User: The target is a tRNA-binding protein from a SAR116 cluster bacterium.

Target sequence: MLSSNNEEISINDFSKLNLVLGTILEASKNVKAKKPAYILKIDFGTKVGLKYTSAQITNYPLKELIGRQVVAVCNLPSKKVAGFTSEVLILGAISGKNVHLLRPDIELENGTLIG

Starting nanobody binder, numbered sequentially along the chain: QVQLQESGGGLVQAGGSLRLSCAASGGIISYYSMAWFRQAPGKAREFAAGIGASSDDTDYEDSVKGRFTISRDNAKNTMYLQMNSLKPEDTAVYYCAAVFPFYADDLSSEEEYDYWGKGTQVTVSS

This is the structural model for those sequences.
């Protein structure tokens, strides 16, 4: 008998997430971060707009990030981390110290909902 | 909501050992960076030990390094602090804390943690 902290959630819980597709417009090193991180400017389309975040994705060269699409949660409270206020949380698959960003198989309009 | 509950505190003689436990519910601790902080009487709360989410990287405050060991058991959803060679200056309320790893830059930075236990008292007698 397992003591479950892996409780089932409802579809209503999932629907509370504002998961949105965006495109990275700018990326630069977060010089204030103790762990290597980039500051990203991301275009989520006309409804959500431009957002900024600090992300520990330095396994990517900066050049590969520009123009790359990402999936983010856009309705979390902003949080100041490493001297920078992050407005969104980008999604990635974590393998050891590396983060592998999620994106659609094809390029789609910024602001496309993720479901 | 992630909820954290510390246990294992108590009174121990100097030179003795204790193991603190931090049981988590409402979330899976392997997804979180976690830490132990402590607050001695009349002092600010300070970092003792931290452990990263996926890499299990650890960090220790200098005065406990070599004496304290942080670990976790993902099957039991519990983090531990093994405290050996205890000294009277280790007397404090010990708190466990957690944060999603994407927000965690510095394991030792108290302000980065979103979830906190209520604390467990450790008293080391001389």
């Amino acid at each position: 008998m397992l003591s479950s902290n892996n409780e089932e959630i409802s579809i209503n819980d999932f629907s509370k997430l504002n998961l949105v597709l965006g495109t990275i417009l700018e990326a630069s090193k977060n010089v204030k971060a103790k762990k290597p991180a980039y500051i990203l400017k991301i275009d989520f389309g006309t409804k959500v707009g431009l957002k900024y975040t600090s992300a520990q994705i330095t396994n990517y060269p900066l050049k590969e990030l520009i123009g790359r699409q990402v999936v983010a949660v856009c309705n979390l409270p902003s949080k100041k981390v490493a001297g920078f206020t992050s407005e969104v949380l980008i999604l990635g698959a974590i393998s050891g110290k590396n983060v592998h960003l999620l994106r659609p198989d094809i390029e789609l309009e910024n602001g496309t909902l993720i479901g | 909501q992630v909820q954290l509950q510390e246990s294992g505190g108590g009174l121990v003689q100097a030179g003795g050992s204790l193991r603190l436990s931090c049981a988590a519910s409402g979330g899976i601790i392997s997804y979180y960076s976690m830490a132990w902080f402590r607050q001695a009487p009349g002092k600010a709360r300070e970092f003792a030990a931290g452990i990263g989410a996926s890499s299990d990287d650890t960090d220790y405050e200098d005065s406990v390094k070599g004496r304290f060991t942080i670990s976790r058991d993902n099957a039991k959803n519990t983090m531990y602090l093994q405290m050996n060679s205890l000294k009277p200056e280790d007397t404090a309320v010990y708190y466990c804390a957690a944060v999603f790893p994407f927000y965690a830059d510095d394991l030792s930075s108290e302000e980065e943690y979103d979830y906190w236990g209520k604390g467990t008292q450790v008293t080391v007698s001389s």

Advisor: All structures and effects described here come from computation, and none from experiment.

User: In the binder's CDR3, Y103 rests against target K79 and V81, and D106 packs and forms a salt bridge with target K34. What do Y103->F and D106->W do?

Advisor: They are expected to reduce affinity relative to the start. The mutant cannot be placed reliably on the target, so its contacts are unknown. Losing the negative charge beside K34 is a plausible cause, though the missing tyrosine hydroxyl could also matter.

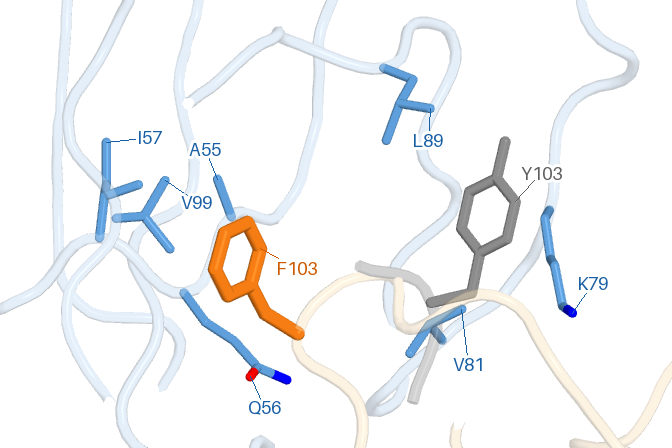
Y103->F laid onto the earlier pose near target K79 and V81, with the old side chain gray, the new one orange and target residues blue. Here and below, any dashes link polar atoms that lie close in one sampled model; the description keeps to bonds found in a majority of the models.

User: D59 in CDR2 only grazes target K34. D105 in CDR3 sits against target A33, K34 and A82, and hydrogen-bonds to the backbone of K34 and K35. What about D59->N with D105->E?

Advisor: That pair is computed to be strongly unfavorable, and no dependable binding mode emerges. Glutamate keeps the charge but is one carbon longer, so it may overshoot the backbone groups that aspartate reaches.

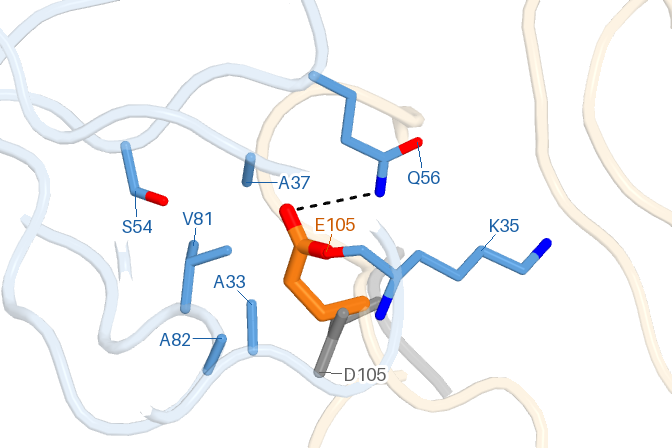
D105->E near target A33, K35 and A82.

User: Suppose Y103->F, beside target K79 and V81, is paired with D105->E, at the target's K34 and K35 backbone?

Advisor: The mutant comes out behind in the prediction, with its placement uncertain. Both swaps are conservative, which suggests that an aromatic ring and a negative charge are not all this stretch of CDR3 needs.

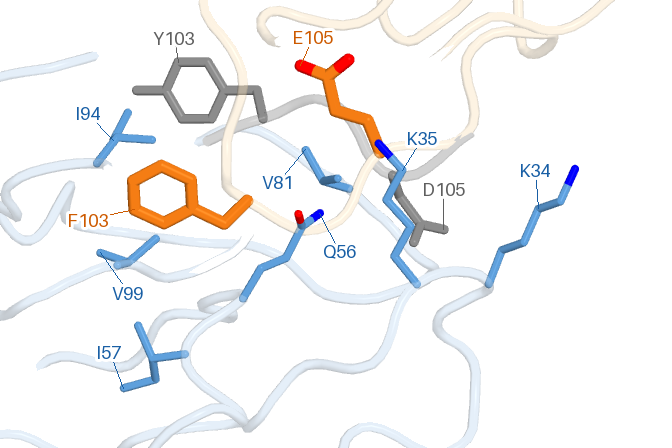
Y103->F and D105->E laid onto the earlier pose near target K34, K35 and V81.

User: How do Y103->M and D105->N fare against those same target partners?

Advisor: The calculation disfavors them and settles on no trustworthy pose. Asparagine is about the size of aspartate but neutral, and would probably accept backbone hydrogen bonds less well. Methionine also gives up the flat ring, so either swap could be responsible.

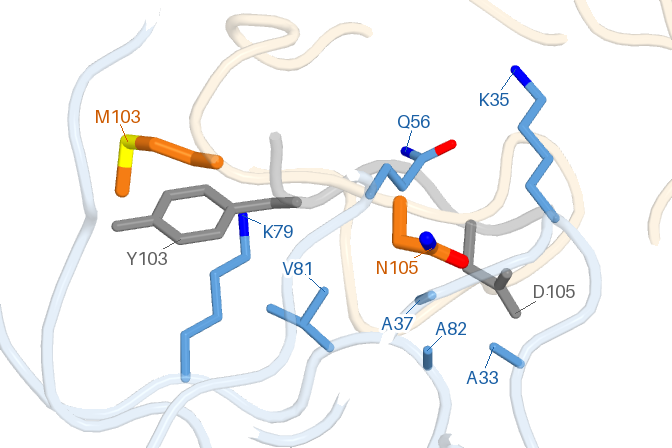
D105->N and Y103->M near target K35, K79, V81 and A82.

User: I28 in CDR1 leans on target N6. What if I28->V accompanies D105->E, next to target K34 and K35?

Advisor: This is predicted to weaken binding, and the geometry is again unresolved. Valine may offer N6 less surface, but D105->E has now lost ground alongside three different swaps, making it the likelier culprit.

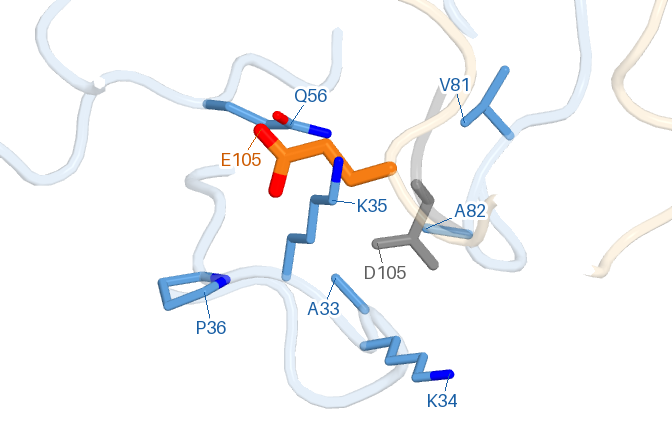
D105->E laid onto the earlier pose near target A33, K34 and K35.

User: D105 holds the target backbone at K34 and K35, while D106 pairs with the charge of K34. What happens with D105->S and D106->S?

Advisor: Affinity is expected to fall sharply. There is no reliable complex to inspect, but serines are short and neutral, and removing both acids probably leaves this lysine-rich target loop without a complementary partner.

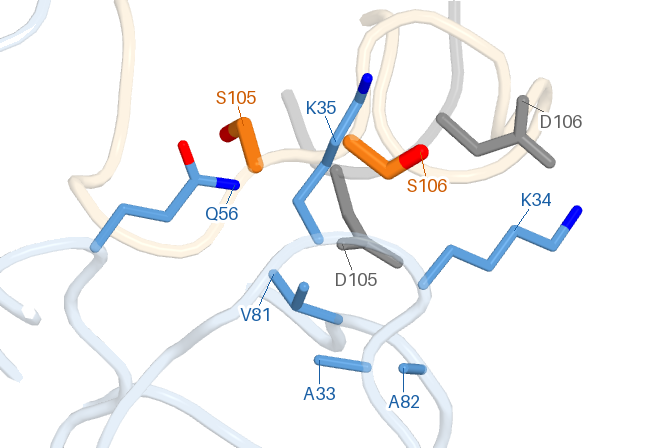
D105->S and D106->S near target K34 and K35.

User: D114 in CDR3 forms a salt bridge with target K79. What about D114->G together with D105->Y, at the target's K34 loop?

Advisor: The mutant comes out far behind in the prediction, without a convincing pose. Glycine cannot make the salt bridge, and tyrosine may be too bulky for aspartate's place, so two separate parts of the interface could suffer at once.

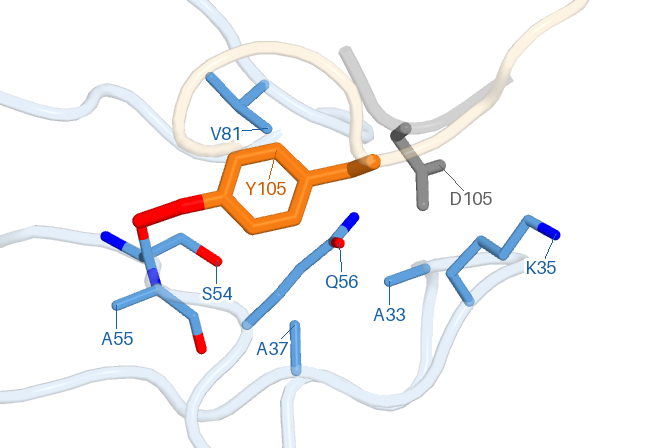
D105->Y near target A33, K35 and Q56.

User: S55 in CDR2 has no consistent target contact, while D105 lies against target K34. How does S55->T with D105->R do?

Advisor: It is heavily disfavored by the calculation, and its position on the target stays unclear. Arginine brings a long, positive side chain toward K34 and K35, and mainly donates hydrogen bonds where aspartate accepts them. That seems a likelier cause than the extra methyl at 55.

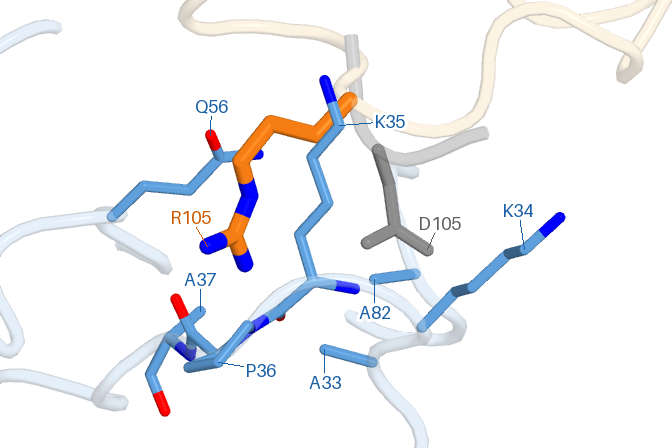
D105->R laid onto the earlier pose near target A33, K34 and K35.

User: G27 in CDR1 just brushes target N5, and D114 pairs with target K79. What do G27->D and D114->N do?

Advisor: They are predicted to weaken binding greatly, leaving no dependable pose. Asparagine cannot form the salt bridge, which suggests that charge matters at 114, although replacing a flexible glycine could also disturb CDR1. The starting design remains the running best.

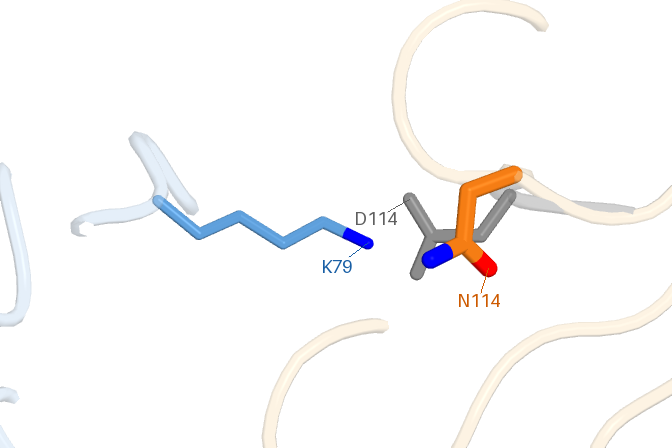
D114->N laid onto the earlier pose beside target K79.

User: S54 in CDR2 lightly touches target G96, and P101 in CDR3 lightly touches target Q56. What about S54->D and P101->L?

Advisor: Together they are expected to enhance affinity greatly, and this mutant becomes the running best. Binder D54 forms a salt bridge with target K97, and L101 packs against target I94. Two marginal positions now have chemically suitable partners, an acid for a lysine and a leucine for a hydrophobic strand residue. Either or both could account for the gain.

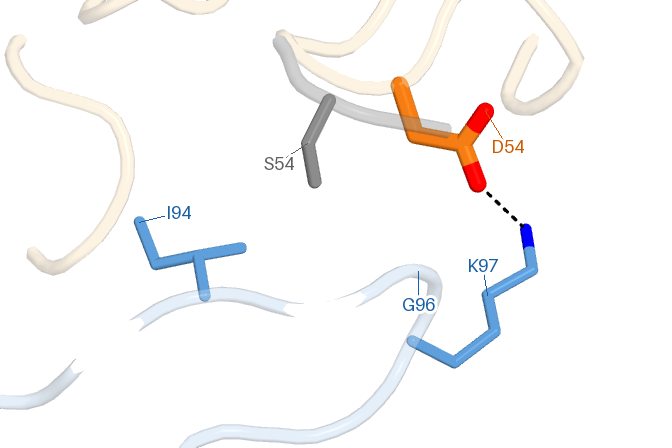
S54->D near target I94, G96 and K97.

User: On that new running best, V99 in CDR3 grazes target K79, and D105 still bonds to the target backbone at K34 and K35. What do V99->I and D105->L do?

Advisor: They are computed to be unfavorable. Binder I99 still hardly reaches K79. L105 packs against target A33, Q56, V81 and A82, and its own backbone hydrogen-bonds to that of K34 and K35. Elsewhere, L101 gains a backbone hydrogen bond to target Q56, Y103 meets target L89, and L107 meets target K35. The added contacts do not explain the decline, but perhaps they cannot make up for the lost carboxylate.

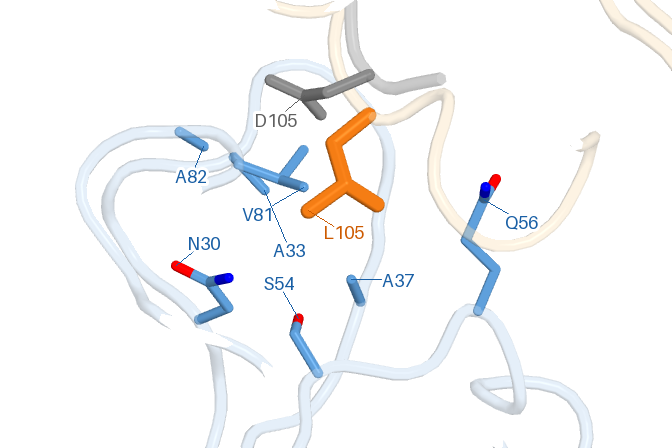
D105->L near target A33, Q56, V81 and A82.

User: What about Y103->H, where tyrosine covers target K79 and V81, with D105->Y, where aspartate meets the target's K34 loop?

Advisor: The calculation puts this mutant far behind the running best and cannot place it reliably. Histidine offers a smaller, more polar ring, and tyrosine at 105 may crowd the loop. Both mutants carrying D105->Y are strongly disfavored, though neither isolates it.

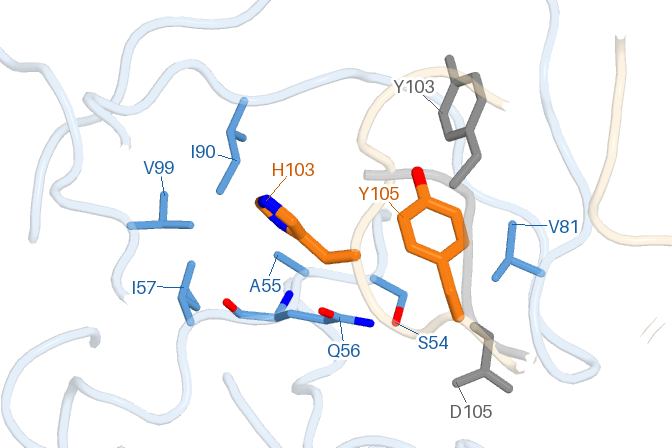
D105->Y and Y103->H near target Q56, I57 and V81.

User: In the running best, D57 in CDR2 forms a salt bridge with target K35, and F100 in CDR3 packs on target L89. How do D57->W and F100->Y fare?

Advisor: They are predicted to strengthen binding, and both join D54 and L101 in the running best. W57 packs against K35 in place of the salt bridge, while Y100 keeps the contact with L89. A broad ring can cover a lysine's hydrocarbon stem, which may be worth more than an exposed charge pair. The new hydroxyl at 100 has no evident target partner, but its contribution cannot be separated out.

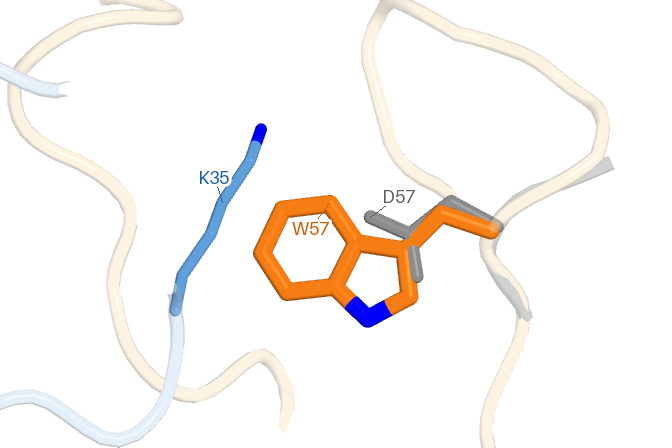
D57->W beside target K35.

User: With G27 barely reaching target N5, and D105 set against target A33, K34 and A82, what do G27->L and D105->Q do?

Advisor: The pair is disfavored relative to the running best. L27 gains a backbone hydrogen bond to N5. Q105 packs on target V81 and A82 and bonds backbone to backbone with K35, but the contacts with A33 and K34 are gone. The longer, neutral side chain probably fits that loop less well.

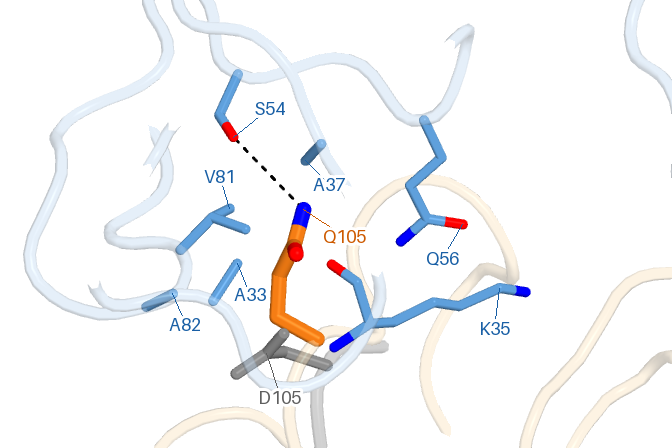
D105->Q near target A33, K35, V81 and A82.

User: L101 rests on target I94, and Y103 on target K79 and V81. What about L101->D with Y103->G?

Advisor: These are expected to reduce affinity substantially. D101 finds no lasting target contact, and G103 only skims target Q56 and V81. The likely reason is lost hydrophobic packing, since aspartate is a poor partner for isoleucine and glycine has no side chain to fill the ring's space.

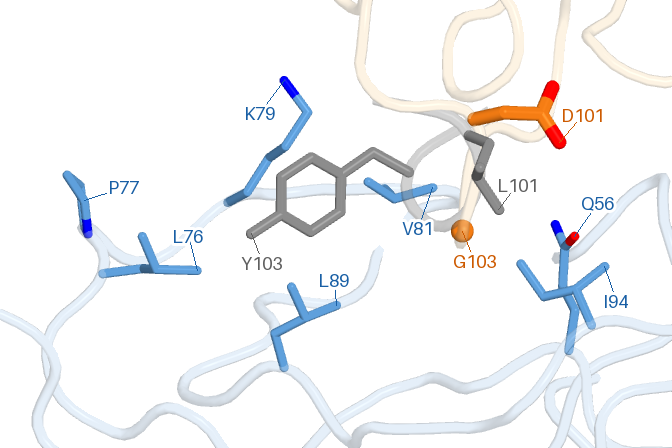
Y103->G and L101->D near target K79, V81, L89 and I94.

User: Which design is best overall, and what does this target want from a binder?

Advisor: The best carries S54->D, D57->W, F100->Y and P101->L. It comes out far ahead of the start in the prediction, with a confidently modelled interface.

Final sequence: QVQLQESGGGLVQAGGSLRLSCAASGGIISYYSMAWFRQAPGKAREFAAGIGADSDWTDYEDSVKGRFTISRDNAKNTMYLQMNSLKPEDTAVYYCAAVYLFYADDLSSEEEYDYWGKGTQVTVSS

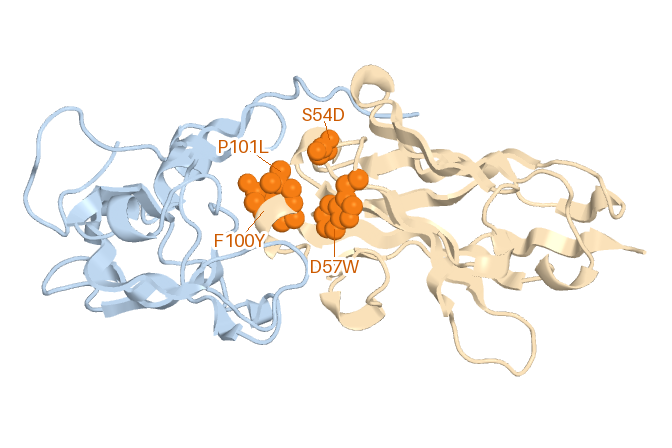
The whole final complex, with the target pale blue, the binder pale orange and the side chains that differ from the start as orange spheres.

The predictions favor a CDR3 that combines hydrophobic packing with well-placed acids. Binder Y100, L101 and F102 cover target L89, I94 and V99, and Y103 lies against target K79 and V81, so these positions suit aromatic or large nonpolar side chains, with tyrosine preferred at 103. Binder D105 hydrogen-bonds to the target backbone at K34 and K35, while D106 and D114 form salt bridges with target K34 and K79. Backbone hydrogen bonds link binder A104 to target Q56 and binder E112 to target K79, and framework N77 rests on target N5.

In CDR2, the favored design has tryptophan at 57 against target K35 and aspartate at 54, although the latter's salt bridge to target K97 is not among the final model's steady contacts.

The predictions argue against replacing D105, even with glutamate or asparagine, removing the charge at 106 or 114, putting an acid at 101, or shrinking Y103. Because every swap comes in a pair, these preferences are inferences, best supported at 105. The computed gains come from reworking the positions around that core while keeping Y103, D105, D106 and D114.